User: How can a binder grip a site that mixes greasy side chains with acidic and polar ones? The target is elongation factor 1-beta from Methanomassiliicoccales, and the design is a 68-residue helical minibinder.

Target: MGTVAATYSLMPEDTEFDFQALIAQLPSLVPANVKVAKAEIKPLAFGLKKLETAFVMEDAPGLVDKLEEALRAVPGIQNVETEQVSLL

Starting binder: PSYRDMEDLLREGARNPRYRDEMEHRLRENEDLVRKARNGELSRERARGLLELFYRAMKKRVREILNQ

Here is the predicted structure of the unmutated complex.
Amino acid sequence: MGTVAATYSLMPEDTEFDFQALIAQLPSLVPANVKVAKAEIKPLAFGLKKLETAFVMEDAPGLVDKLEEALRAVPGIQNVETEQVSLL
Amino acid sequence: PSYRDMEDLLREGARNPRYRDEMEHRLRENEDLVRKARNGELSRERARGLLELFYRAMKKRVREILNQ
Repeated sequence: MGTVAATYSLMPEDTEFDFQALIAQLPSLVPANVKVAKAEIKPLAFGLKKLETAFVMEDAPGLVDKLEEALRAVPGIQNVETEQVSLL
Repeated sequence: PSYRDMEDLLREGARNPRYRDEMEHRLRENEDLVRKARNGELSRERARGLLELFYRAMKKRVREILNQ
């Protein structure tokens, strides 16, 4: 069983971040062979929202790291928190 | 920032009656963050990261309020 599921919370720099634009970009942002399984805009606190997003990929060396690097590189995202990484 | 720094900031914003209800809501959110950190629901590191993020947002918001 070589399939990984990973869920992250992407937290914005401010209240004006365009999460819908980010959701639309996700398929082109992620490494090859990473599929977007979920992307939901959720309330956080203090007037901020976050993106909860999940990905499915093969269990390949360095692929999760490449995904996380891509997520952290998104302009306007302050933090990327790993919620869960599981072998399926 | 500290939880007291956030409280002081929000109380400054609350001095404007137009925004008092909003600022009181944020004060309750700050109390909730403190409670979660104290009862172990959030680790110290995670609670600190959240406070830093929220404080930055509230500095911007209160600056806007004070410029009204």

Model: It must cover the nonpolar surface while leaving polar groups with partners or water. All structures and outcomes here are computed, not measured in an assay.

User: Assume the binder gets Arg56Lys. Is binding predicted to drop?

Model: No, it's predicted to rise, and this variant becomes the working design. In helix 3, arginine hydrogen-bonds to target Gln78, whereas lysine only grazes target Glu13. Binder Arg46 gains a hydrogen bond to the target's Thr82 backbone, so the benefit may be indirect.

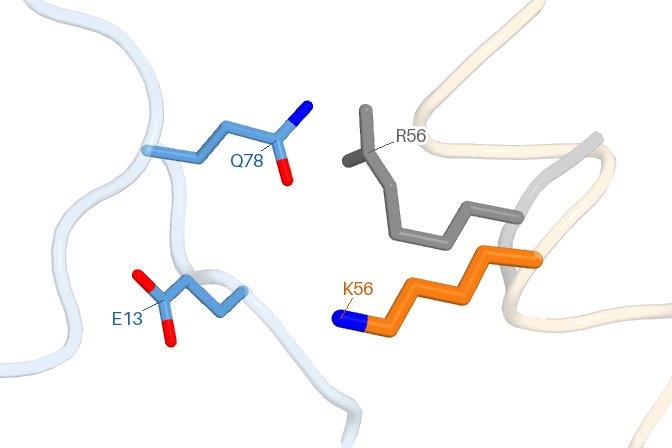
Arg56Lys with target Glu13 and Gln78, showing the old side chain in gray, the new in orange and target residues in blue. Dashes in these pictures mark polar contacts in a single prediction; the text follows the consensus of the predictions, so the two can differ.

User: Does it bind better with Ala57Val?

Model: Yes, far better by prediction, and the mutation stays. Both side chains rest against target Leu48 from helix 3, but the larger valine probably fills the space more snugly. Binder Arg46 also gains a salt bridge to target Glu83, and binder Lys56 a hydrogen bond to target Gln78.

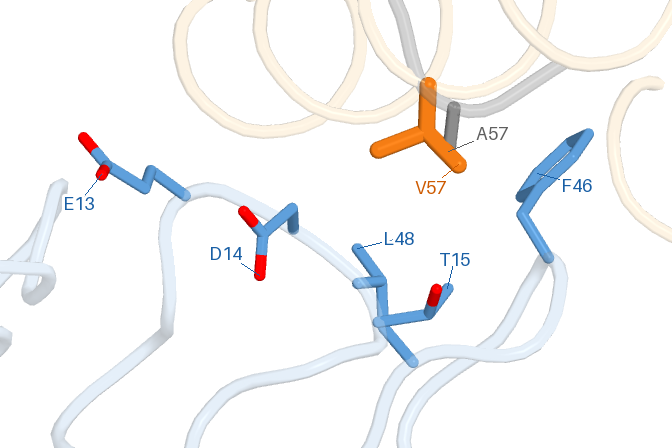
Ala57Val with target Glu13, Asp14, Thr15, Phe46 and Leu48.

User: Does Leu50Arg make it stickier?

Model: Yes, it's predicted to be stickier, and the working design adopts it. Arginine preserves this helix 3 position's contact with target Met11 and adds a salt bridge to target Glu81, apparently suiting a greasy-acidic boundary. The binder's Gly49 backbone gains a hydrogen bond to target Asn79, and binder Lys56 pairs with target Glu13.

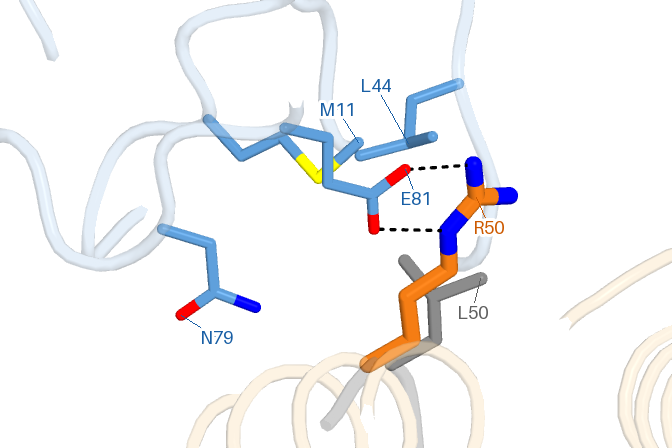
Leu50Arg with target Met11, Leu44, Asn79 and Glu81.

User: Can the Glu52Leu variant out-bind the working design?

Model: No, the prediction is a tie, so glutamate stays. Either residue in this helix 3 position only skims target Gln78, probably leaving leucine little to bury.

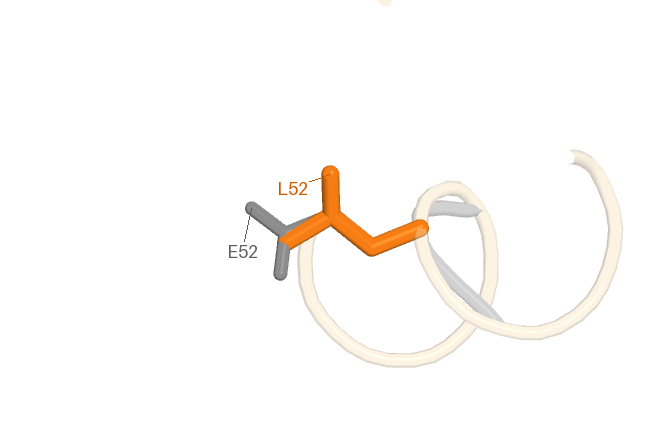
Glu52Leu, with no target residue near enough to draw.

User: Does Leu10Asn weaken or strengthen binding?

Model: Neither; predicted binding is steady, and leucine stays. It brushes target Phe46 from helix 1, while asparagine makes no lasting contact. So marginal a touch seems dispensable.

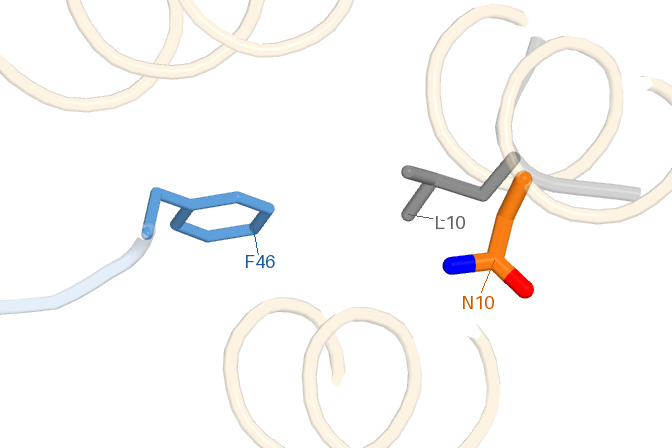
Leu10Asn with target Phe46.

User: Suppose Leu53Tyr is introduced. Is binding predicted to drop?

Model: Yes, it's predicted to drop. Leucine in helix 3 nestles against target Glu13, Leu48 and Gln78. Tyrosine trades Glu13 for target Met11, Pro12 and Asn79, hydrogen-bonding to the Pro12 backbone. However, binder Gly49 and Lys56 lose their respective links to target Asn79 and Glu13, suggesting the bulky ring disturbs its neighbors.

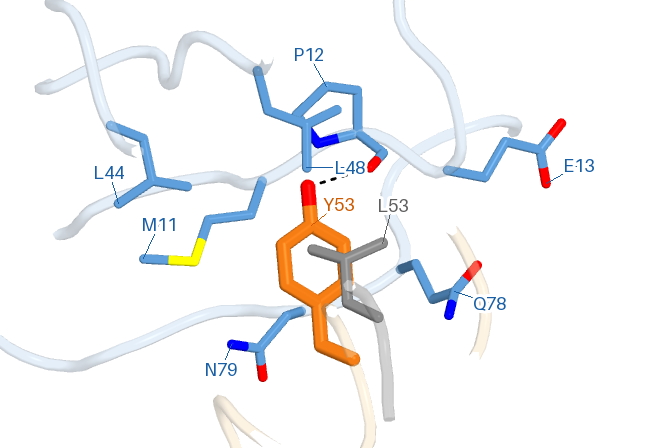
Leu53Tyr with target Met11, Pro12, Glu13, Leu44, Leu48, Gln78 and Asn79.

User: Does the binder hold on better with Glu29Phe?

Model: No, modelled binding is far worse. Glutamate in helix 2 lies against target Ala45 and Phe46 and hydrogen-bonds to the latter's backbone. Phenylalanine touches both but cannot form that bond, which likely explains the loss.

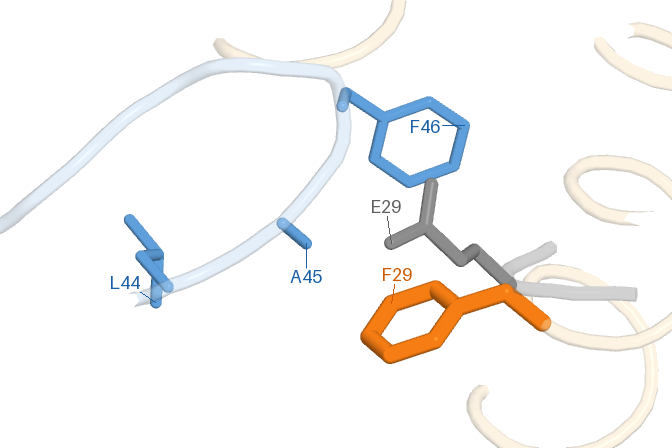
Glu29Phe with target Leu44, Ala45 and Phe46.

User: Does Phe54Val make it stickier?

Model: No, it's expected to be less sticky. The helix 3 ring spans target Leu44, Ala45, Phe46 and Leu48, while valine reaches only Phe46, probably leaving this greasy patch poorly covered. Binder Arg50 gains packing against target Glu81, but binder Lys56 loses its salt bridge.

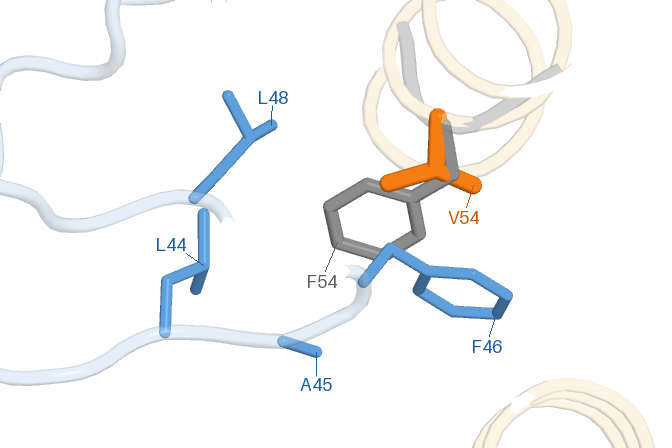
Phe54Val with target Leu44, Ala45, Phe46 and Leu48.

User: Can the Glu29Ile variant beat the working design?

Model: No, it's predicted to fall far short. No reliable bound arrangement emerges, so its contacts are unknown. Isoleucine cannot reproduce glutamate's hydrogen bond to the target's Phe46 backbone, a plausible cause.

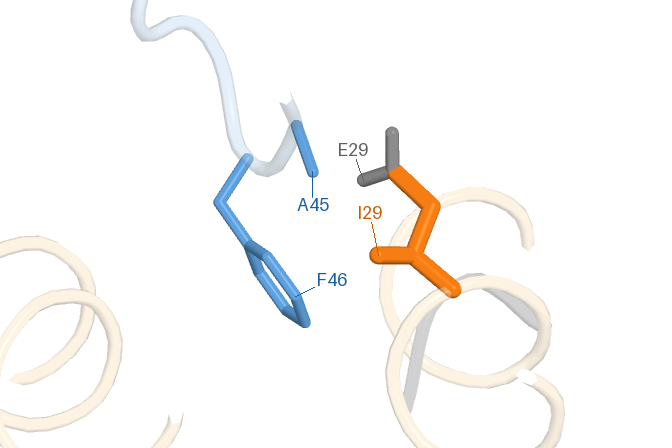
Glu29Ile laid onto the working design's pose, with target Ala45 and Phe46.

User: Does Glu29Val weaken or strengthen binding?

Model: It greatly weakens predicted binding, and this variant cannot be placed with confidence either. Aromatic and branched replacements of different sizes all fare badly, pointing to glutamate's hydrogen bond as the missing ingredient.

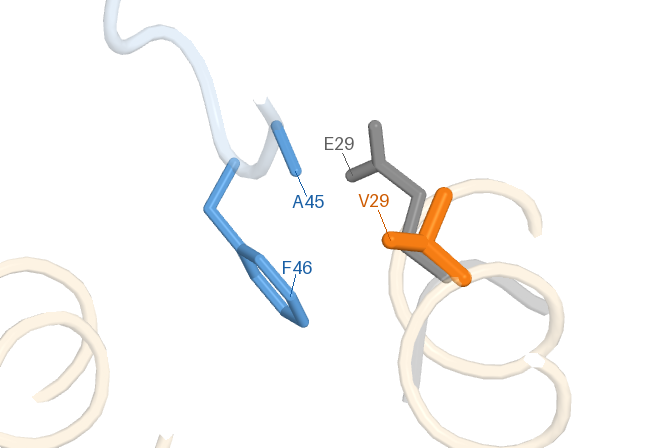
Glu29Val laid onto the working design's pose, with target Ala45 and Phe46.

User: Assume Met6Arg is introduced. Is binding expected to fall?

Model: Yes, it's predicted to fall sharply. Methionine in helix 1 leans on target Phe46, whereas arginine finds no stable contact. Its charged tip probably prefers water to this nonpolar spot.

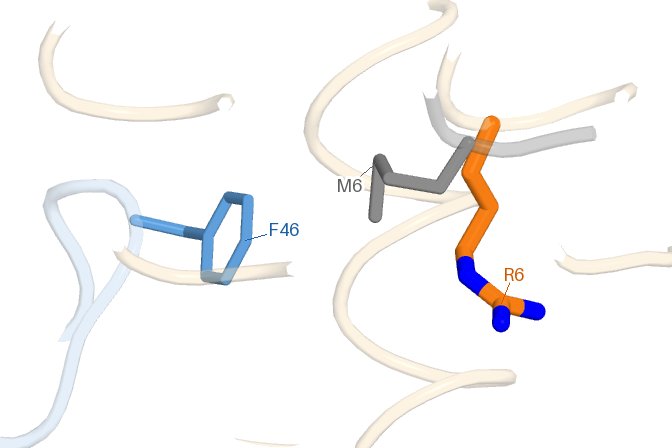
Met6Arg with target Phe46.

User: Does it bind better with Val57Ser?

Model: No, computed binding is much worse. Valine sits against target Leu48, while the serine variant has no trustworthy placement. With valine also beating alanine, this position appears to need nonpolar bulk that small, polar serine lacks.

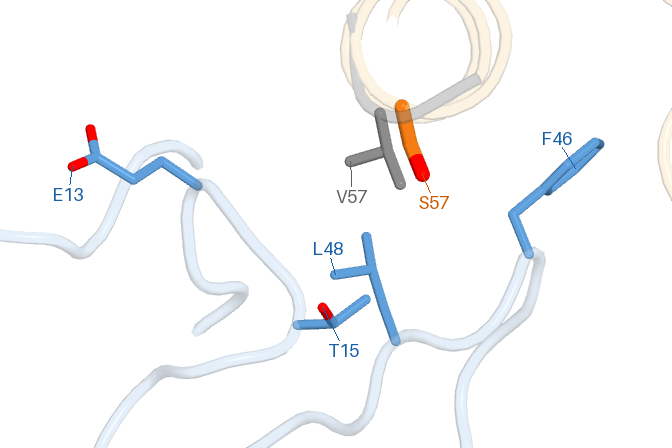
Val57Ser laid onto the working design's pose, with target Glu13, Thr15, Phe46 and Leu48.

User: Does Glu52Gln make the binder stickier?

Model: No, it's predicted to be about equally sticky, and isn't kept. Glutamine, like glutamate, hardly reaches target Gln78, so the negative charge seems unimportant here.

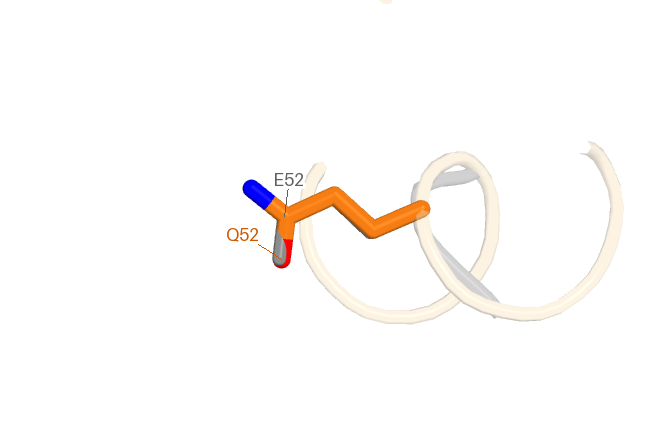
Glu52Gln, with no target residue near enough to draw.

User: Can the Leu53Ala variant out-bind the working design?

Model: No, it falls far short in the predictions. Alanine still touches target Gln78 but no longer target Glu13 or Leu48. Binder Gly49 loses its hydrogen bond and binder Lys56 both its polar links, though binder Arg50 gains packing against target Glu81. Leucine's size probably helps seat this stretch of helix.

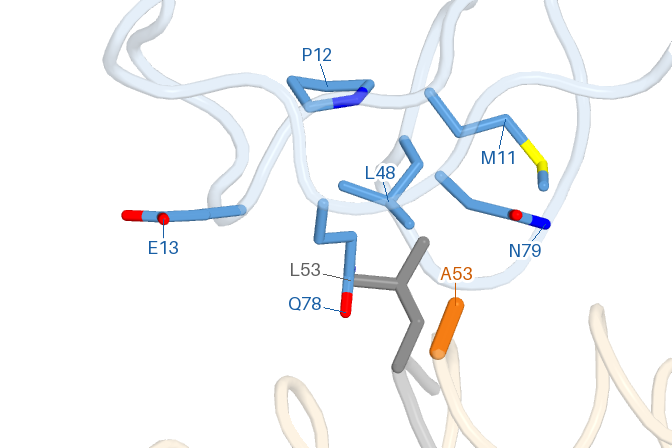
Leu53Ala with target Met11, Pro12, Glu13, Leu48, Gln78 and Asn79.

User: Does Glu52Ser weaken or strengthen binding?

Model: Neither; modelled binding holds level, so glutamate remains. Serine has the same glancing contact with target Gln78, consistent with a position on the interface's fringe.

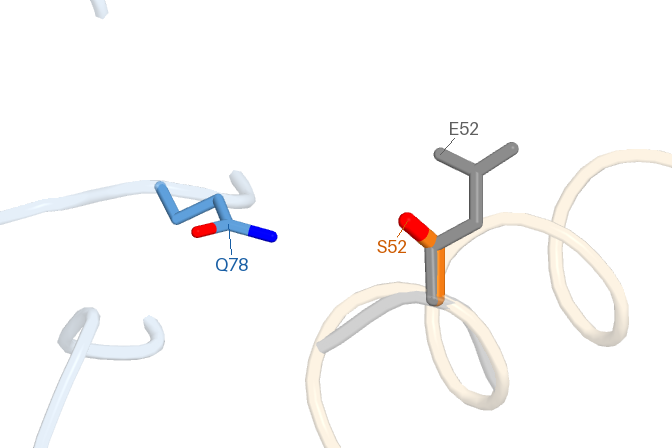
Glu52Ser with target Gln78.

User: Suppose the binder gets Arg46Phe. Is binding predicted to drop?

Model: No, it's predicted to stay level, and arginine is retained. From helix 3, arginine touches and salt-bridges target Glu81 and hydrogen-bonds to the target's Thr82 backbone. Phenylalanine simply lies against both. Binder Arg50 gains packing against target Glu81, while binder Lys56 loses its salt bridge. New packing may offset the lost polar bonds.

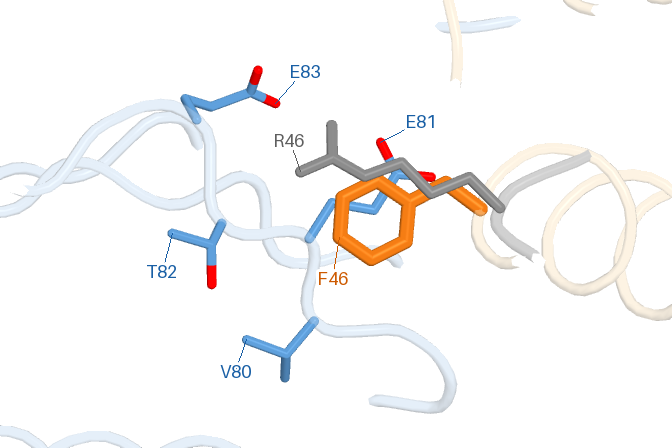
Arg46Phe with target Val80, Glu81, Thr82 and Glu83.

User: Which design comes out best overall?

Model: The one carrying Arg56Lys, Ala57Val and Leu50Arg. It's predicted to bind far better than the start, with a confidently modelled interface.

Final binder: PSYRDMEDLLREGARNPRYRDEMEHRLRENEDLVRKARNGELSRERARGRLELFYKVMKKRVREILNQ

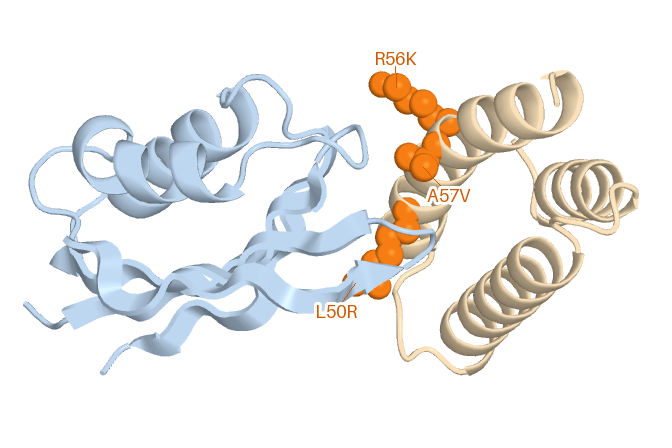
The final complex, with the target pale blue, the binder pale orange and side chains that differ from the start as orange spheres.

User: What does this target want from a binder?

Model: The predictions favor nonpolar cover for the target's Leu44 to Leu48 stretch. On the binder, that means methionine at 6, a broad ring at 54, valine at 57 and medium-sized leucine at 53. Binder Arg26 and Met58 also touch target Phe46, though no variant tests them.

They also favor binder Glu29 as a hydrogen-bond partner for the target's Phe46 backbone, and binder Arg50 and Lys56 as positive partners for target Glu81 and Glu13. Binder positions 10, 46 and 52 tolerate the replacements tried.

The changes to avoid, by these predictions, are a hydrophobic residue at binder position 29, arginine at 6, smaller side chains at 53, 54 or 57, and a bulky tyrosine at 53.